Redesigning a minibinder against S-ribosylhomocysteine lyase

The target is S-ribosylhomocysteine lyase from Bifidobacterium longum.

Target sequence: MAEETAEKPVVESFQLDHTKVKAPYVRYIDTETGPHGDVISNYDLRLTQPNKQAIPTGGLHTIEHTIAVLLRERIPGYIDCSPFGCRTGFHLLTWGTHPTEEVAKALKESLEFIAYKATWDDVPATTEKSCGNYRDHSLFTAKEWAKQILEEGISSDPFERKVV

Starting binder sequence: QEYDFNFSRLDLVEIHDSLYLELLEEVDFDDPDYDKYFNVLNSFESEDILEILDDAGYDPDDSVEEILDKIEDDFDQVLELIQERIKRRQ

The two are predicted to dock like this:
């Protein structure tokens, strides 16, 4: 066997068999260690079943803005949370490593706020100055998808349902 | 509150999206009232959507697709109901 495949980078998300996961879930992706020894961990916050459902852009955008605050408040070492281009979930980056059960609980609490407590005033950065596409927001969609995700249950494992 | 519509959560998302899209076609990007429409739609709950459908006289036995077609075909009536909600919030 030739070793030519060793020249191509391996993208972790391309290694996941999306047909075998059961969303919603939190999945630990990997850890990276920086030049000074700090550890960064990457998580897959999967909200909808891959290839089955995707959150409309306005709802996903509103969730993104809202969880940017809510998860930062709940996860020690929060760095950033960015949506997948396929609109089925988010990457979460943190300093250090956290059990997926704890990340799933933080996500659950954040979605509970969105579903049952958030008002339009609670969504940060919704103006032309503060947002790159400020008209692409839907709190209604964000709330209804949050309720749907909570009803289905957020698993701490991508393959076996361990709902938190 | 009682409405005879039997739409799922995600059906209501489609209807709300339709209201938003039709509103964008009726209200210019530069309209000084654009943000008022945007803000009121972002304050909607399920009951607000159902109330609009009921006030507009839509048939609760229609499918989501039939409701979406009716909203597109006769948006002027729905627009008036949205404008009334803007006035209530001011």
């Amino acid at each position: 066997m030739a070793e030519e495949t060793a020249e191509k980078p391996v993208v972790e998300s391309f290694q996941l068999d999306h047909t075998k996961v059961k969303a919603p879930y939190v999945r630990y992706i990997d850890t990276e260690t920086g030049p000074h020894g700090d550890v960064i961990s990457n998580y897959d916050l999967r909200l909808t079943q891959p290839n089955k459902q995707a959150i409309p852009t306005g709802g996903l955008h509103t969730i993104e803005h809202t969880i940017a605050v809510l998860l930062r408040e709940r996860i020690p070492g929060y760095i950033d949370c960015s949506p997948f281009g396929c609109r089925t979930g988010f990457h979460l980056l943190t300093w250090g490593t956290h059990p997926t059960e704890e990340v799933a609980k933080a996500l659950k609490e954040s979605l509970e706020f969105i579903a049952y407590k958030a008002t339009w005033d609670d969504v940060p950065a919704t103006t032309e100055k503060s947002c790159g596409n400020y008209r692409d927001h839907s709190l209604f969609t964000a709330k209804e998808w949050a309720k749907q995700i909570l009803e289905e249950g957020i698993s701490s494992d991508p393959f076996e349902r361990k709902v938190v | 509150q009682e409405y005879d519509f039997n739409f799922s959560r995600l059906d209501l998302v489609e209807i709300h999206d339709s209201l938003y899209l039709e509103l964008l076609e009726e209200v210019d990007f530069d309209d000084p009232d654009y943000d008022k429409y945007f803000n009121v739609l972002n304050s909607f709950e399920s009951e607000d959507i159902l109330e609009i459908l009921d006030d507009a006289g839509y048939d609760p036995d229609d499918s989501v697709e039939e409701i979406l077609d009716k909203i597109e075909d006769d948006f002027d009536q729905v627009l008036e109901l949205i404008q009334e909600r803007i006035k209530r919030r001011q």

All structures and binding outcomes here are a model's predictions, not measurements.

Round 1 makes the change V13H in the binder's first helix, where Val13 rests against the target's Phe140, Thr141 and Glu144. Predicted binding is far weaker, and the starting design remains the parent sequence. The model cannot place this variant reliably; a large polar ring probably fits poorly where valine sat.

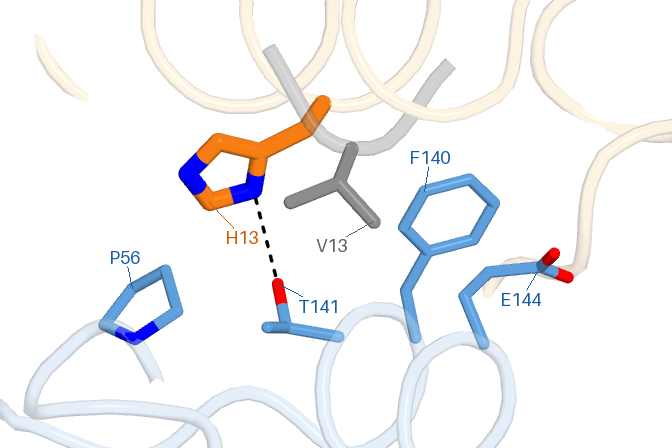
V13H near target Pro56, Phe140, Thr141 and Glu144, with the old side chain gray, the new one orange and target residues blue. In every panel, a dashed line is a polar contact in that particular model; the discussion ignores those that don't recur across predictions.

Round 2 tries I49F in helix 3, where Ile49 touches target Phe140. The design ranks lower and is dropped. The new ring still meets Phe140, but binder Val13 no longer does, suggesting that extra bulk disturbs the shared packing.

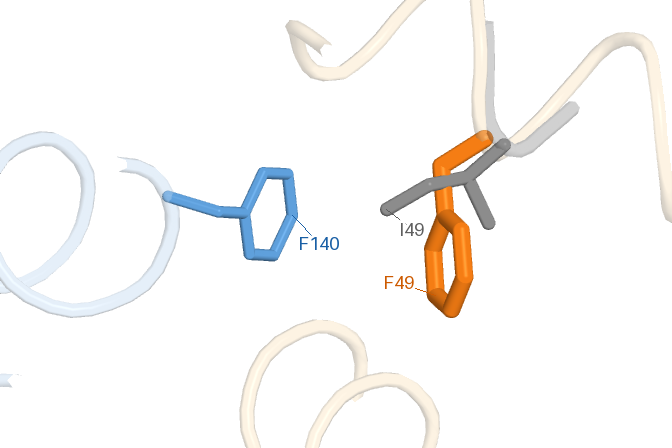
I49F beside target Phe140.

Round 3 tests R9H in helix 1. Arg9 lies along target Glu144, Lys147 and Gln148, forming salt bridges with Glu144 and Glu151 and a hydrogen bond to Gln148. The modelled interface improves, and the change is kept. Histidine hydrogen-bonds to both glutamates, so a full positive charge may be unnecessary here. Elsewhere, binder Asp35 gains a salt bridge to target Arg135.

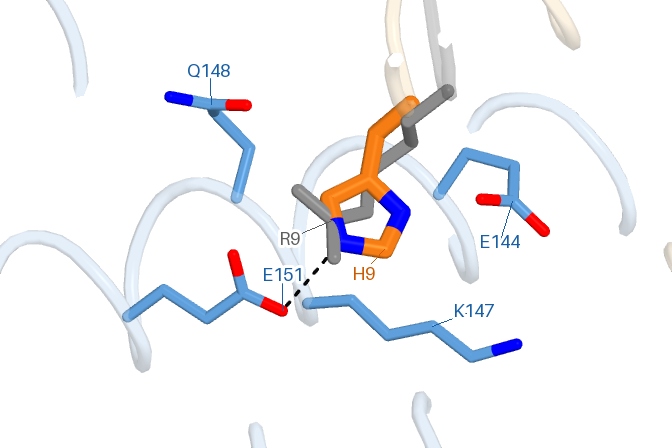
R9H with target Glu144, Lys147, Gln148 and Glu151.

Round 4 brings Y20Q to helix 1, where Tyr20 now only grazes target Arg135. It scores above the parent sequence and replaces it. Gln20 makes no lasting contact with the target, so the contacts leave the gain unexplained.

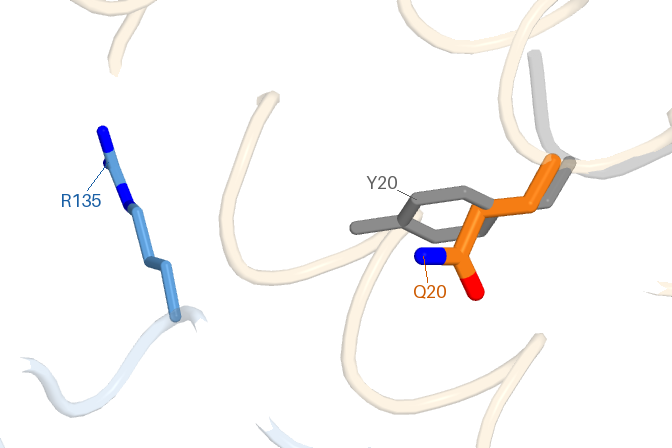
Y20Q near target Arg135.

Round 5 combines H9R, F29L and Y34F. His9 bonds to the target's glutamate pair, while Phe29 in a loop and Tyr34 in helix 2 lean on target Arg135. The modelled interaction gets stronger, and all three changes carry forward. Arg9 recovers its salt bridges, Leu29 and Phe34 stay against Arg135, and binder Leu24 joins them. Binder Gln20 also bonds to the backbone of target His137. Better nonpolar packing around Arg135 is plausible, but no single change can be credited.

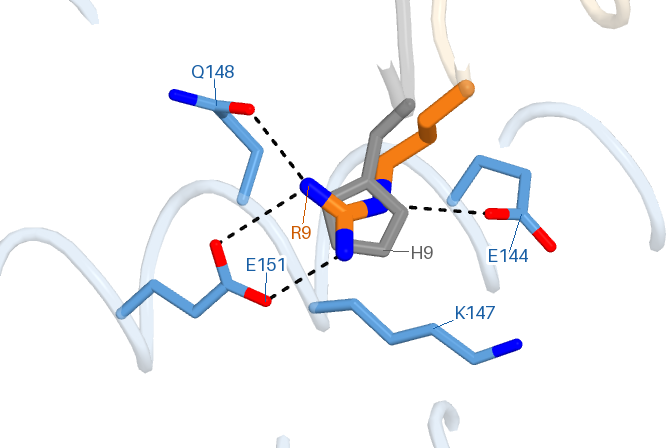
H9R with target Glu144, Lys147, Gln148 and Glu151.

Round 6 introduces N39D in helix 2, where Asn39 touches and hydrogen-bonds to target Trp120. The ranking hardly moves, so asparagine stays. Aspartate keeps both interactions, probably because either side chain can accept a bond from the indole NH.

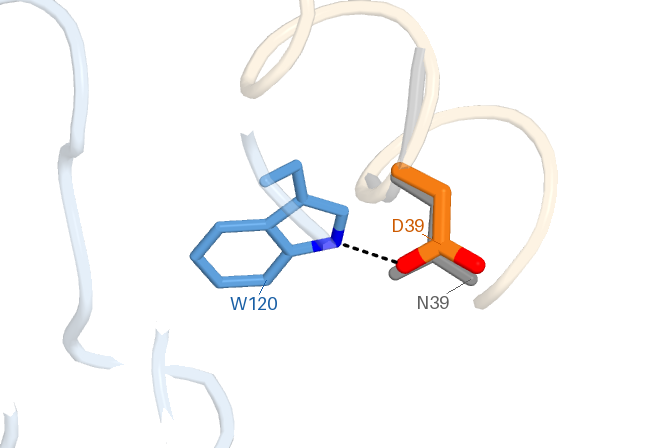
N39D beside target Trp120.

In round 7, R9T replaces the arginine that bridges target Glu144 and Glu151. The design scores far below the parent sequence. Threonine touches only Glu144, and neighbouring binder residues Leu10 and Val13 lose target Trp145 and Thr141, respectively. Unlike arginine and histidine, it seems too short to engage both glutamates.

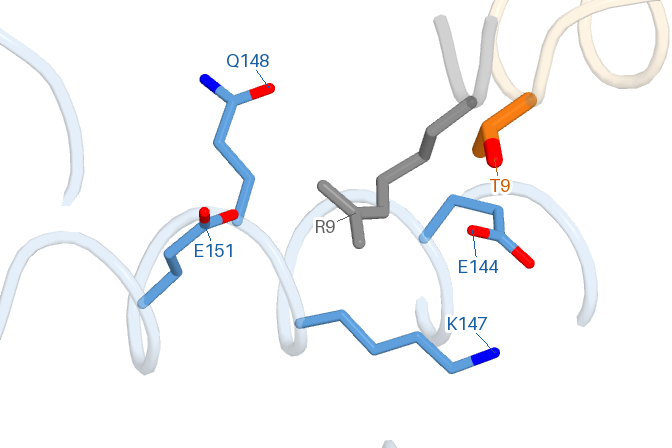
R9T with target Glu144, Lys147, Gln148 and Glu151.

Round 8 makes S46T in helix 3, where Ser46 just brushes target Phe140 and Glu144. Predicted binding is slightly stronger, and Thr46 enters the parent sequence. Its contacts are equally faint and offer no clear reason.

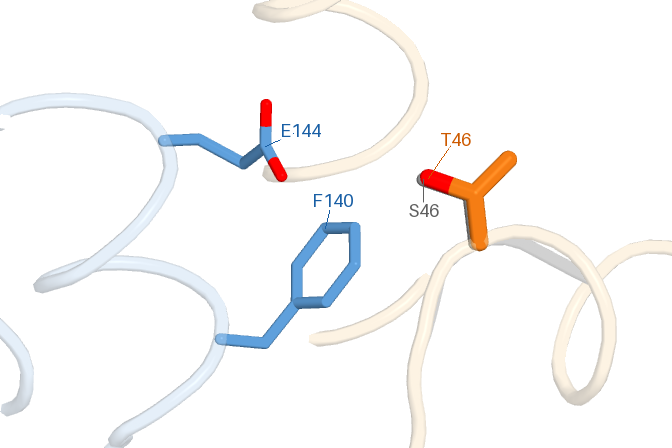
S46T near target Phe140 and Glu144.

Round 9 tries L10Y in helix 1, where Leu10 sits on target Trp145. The design ranks about level and is not adopted. Tyrosine keeps that contact and hydrogen-bonds to target Gln53, but binder Phe38 loses target Trp120 and His137. Gains and losses may cancel.

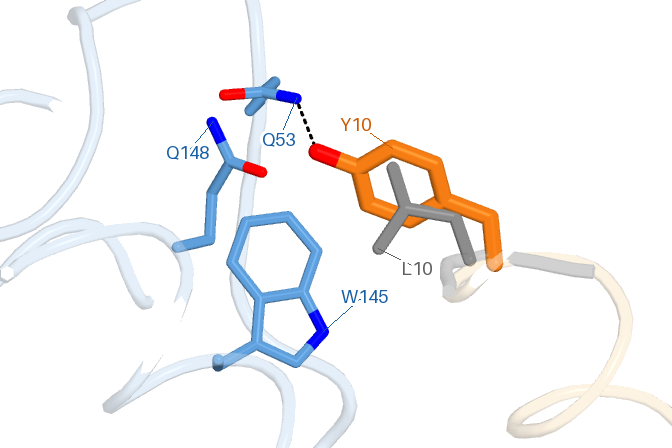
L10Y with target Gln53, Trp145 and Gln148.

Round 10 joins Q20E, L24K and I49V. In helix 1, Gln20 bonds to the backbone of target His137 and Leu24 touches target Arg135, while Ile49 meets target Phe140. The modelled interface deteriorates sharply, and the set is discarded. Glu20 loses the backbone bond, Lys24 bonds to the Arg135 backbone, and Val49 still reaches Phe140. Glutamate's inability to donate a hydrogen bond may matter, though the three effects cannot be separated.

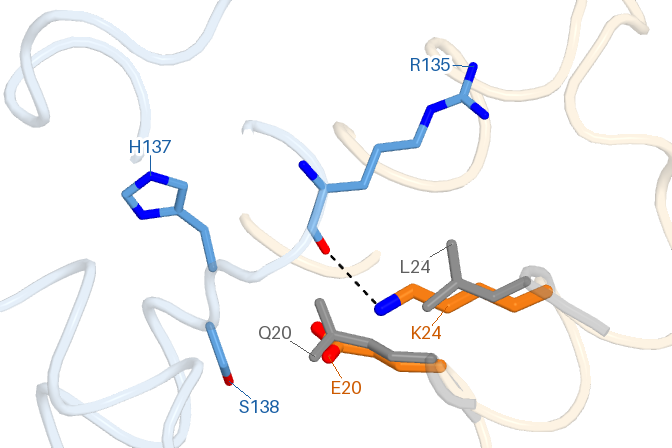
Q20E and L24K near target Arg135, His137 and Ser138.

Round 11 tests N42Q in helix 2. Asn42 rests on target Trp120 and hydrogen-bonds to the target backbone at His137 and Leu139. Predicted binding is essentially unchanged, and Asn42 remains. The longer amide keeps Trp120 and Leu139, suggesting that this position's bond to His137 is dispensable.

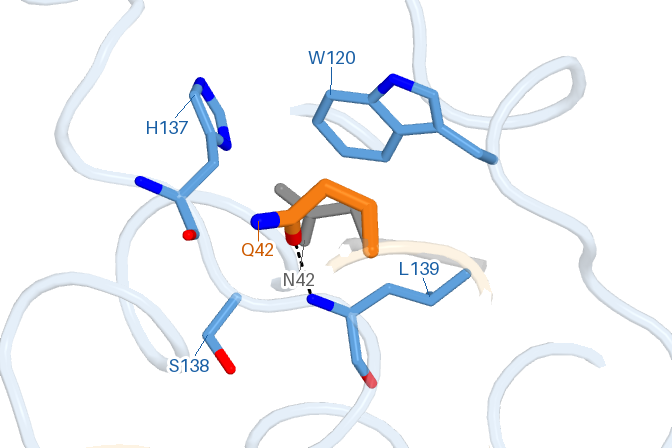
N42Q with target Trp120, His137, Ser138 and Leu139.

Round 12 applies the reversal Q20Y to the glutamine bonded to target His137. It scores about even with the parent sequence, which keeps Gln20. Tyrosine bonds to the backbone of target Arg135 instead. Glutamine's earlier advantage apparently depends on the surrounding binder sequence, which has since changed.

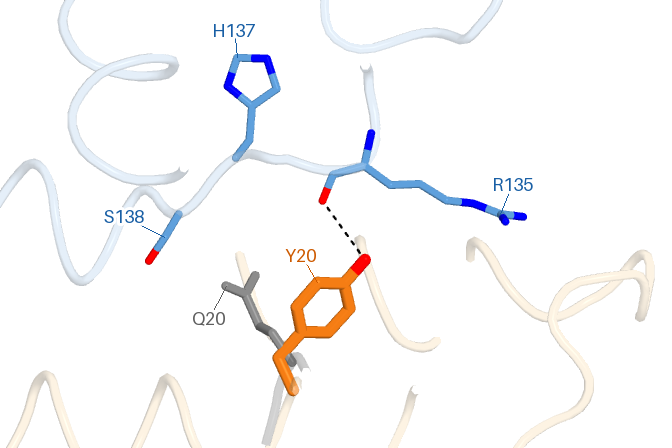
Q20Y near target Arg135, His137 and Ser138.

Round 13 makes D35I in helix 2, where Asp35 hydrogen-bonds to target Tyr134. The modelled interaction holds steady, and the change is left out. Isoleucine lies against the same tyrosine, so nonpolar contact may compensate for the lost bond.

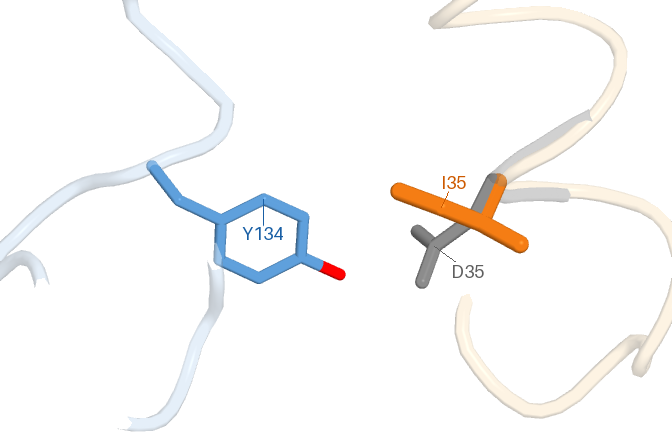
D35I beside target Tyr134.

Round 14 tries L10M at the leucine resting on target Trp145. The design ranks slightly higher and becomes the parent sequence. Methionine touches both Trp145 and target Gln148, although binder Arg9 loses its hydrogen bond to the latter. A flexible, unbranched chain may follow this target helix a little better than leucine or tyrosine.

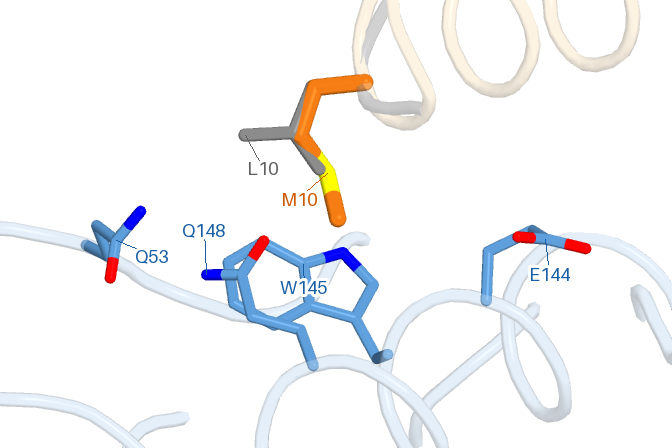
L10M with target Gln53, Glu144, Trp145 and Gln148.

In round 15, F34N replaces the ring lying against target Arg135. The ranking is much the same, and Phe34 stays. Asn34 has no stable target contact, but binder Asp35 gains a salt bridge to Arg135, which may help offset the missing ring.

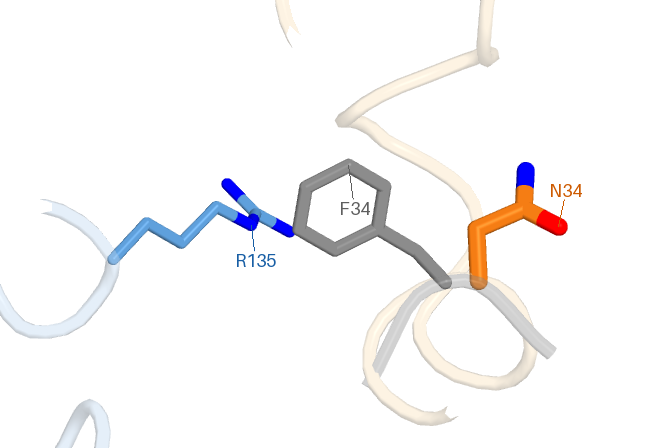
F34N near target Arg135.

Round 16 tests V13A, at the valine nestled among target Phe140, Thr141 and Glu144. The modelled interaction gets weaker, so valine is retained. Alanine keeps Thr141 and Glu144 but misses Phe140. Together with the histidine result, this suggests a site suited to a modest nonpolar side chain.

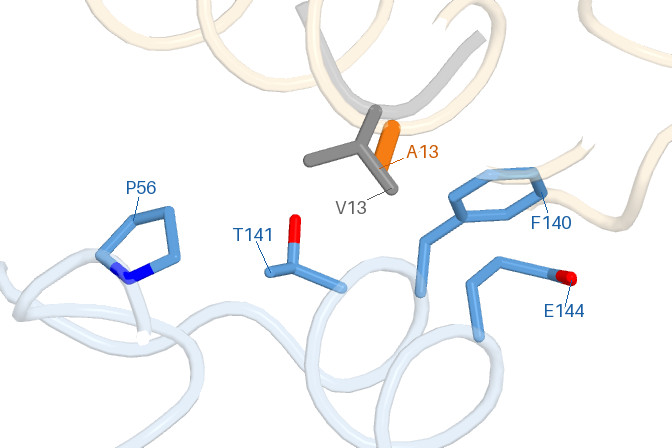
V13A with target Pro56, Phe140, Thr141 and Glu144.

Round 17 introduces I49Y where isoleucine meets target Phe140. Predicted binding is much weaker, and the change is rejected. Tyrosine still touches Phe140, but binder Asn39 loses its packing against target Trp120, and binder Asn42 its bond to target His137. As with phenylalanine, the ring may be too bulky, and burying a hydroxyl could add a further cost.

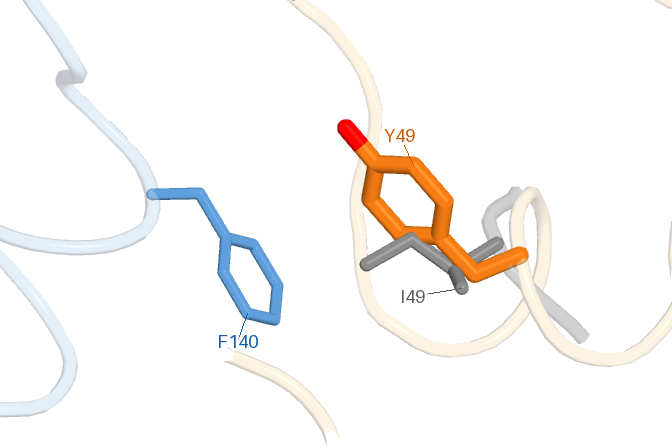
I49Y beside target Phe140.

Round 18 combines V13A, E22S and D73E. Val13 touches target Phe140, Thr141 and Glu144, whereas Glu22 in helix 1 and Asp73 in helix 4 have no persistent target contact. The design ranks far lower and is set aside. Ala13 this time misses Glu144, and Ser22 and Glu73 stay off the interface. Alanine probably contributes, as it did alone, but the contacts do not clearly explain the larger drop.

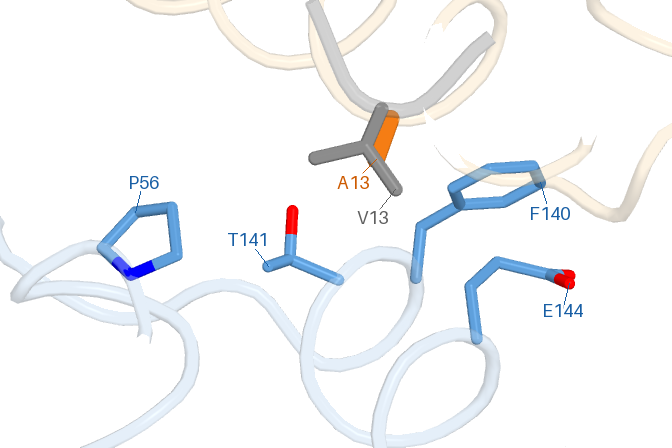
V13A near target Pro56, Phe140, Thr141 and Glu144.

The best design is the parent sequence from round 14, carrying L10M, Y20Q, F29L, Y34F and S46T, with Arg9 restored. It ranks far higher than the start, and its interface is predicted with confidence.

Final binder sequence: QEYDFNFSRMDLVEIHDSLQLELLEEVDLDDPDFDKYFNVLNSFETEDILEILDDAGYDPDDSVEEILDKIEDDFDQVLELIQERIKRRQ

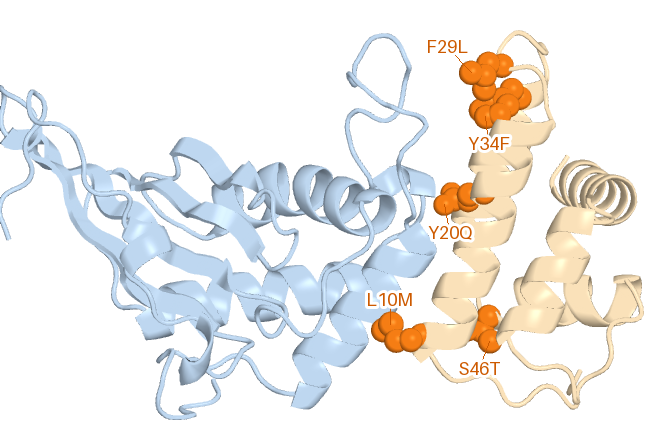
The final complex, with the target pale blue, the binder pale orange and side chains that differ from the start as orange spheres.

Against this target, the predictions favor branched aliphatic side chains around target Phe140: valine at binder position 13 and isoleucine at 49, accompanied by the untested Leu12 and His16. Binder position 9 calls for a polar side chain that reaches both target Glu144 and Glu151, as arginine and histidine do. Methionine at 10, against target Trp145, and threonine at 46 each bring a slight predicted gain.

Around target Arg135, the favored design places nonpolar residues at binder positions 24, 29 and 34, while binder Phe38, Asn39 and Asn42 cover target Trp120. Binder positions 34, 35, 39 and 42 each tolerate the substitution tried alone there, and position 20 accepts glutamine or tyrosine. The predictions argue against threonine at 9, histidine or alanine at 13, aromatic rings at 49, and the combination of Q20E, L24K and I49V.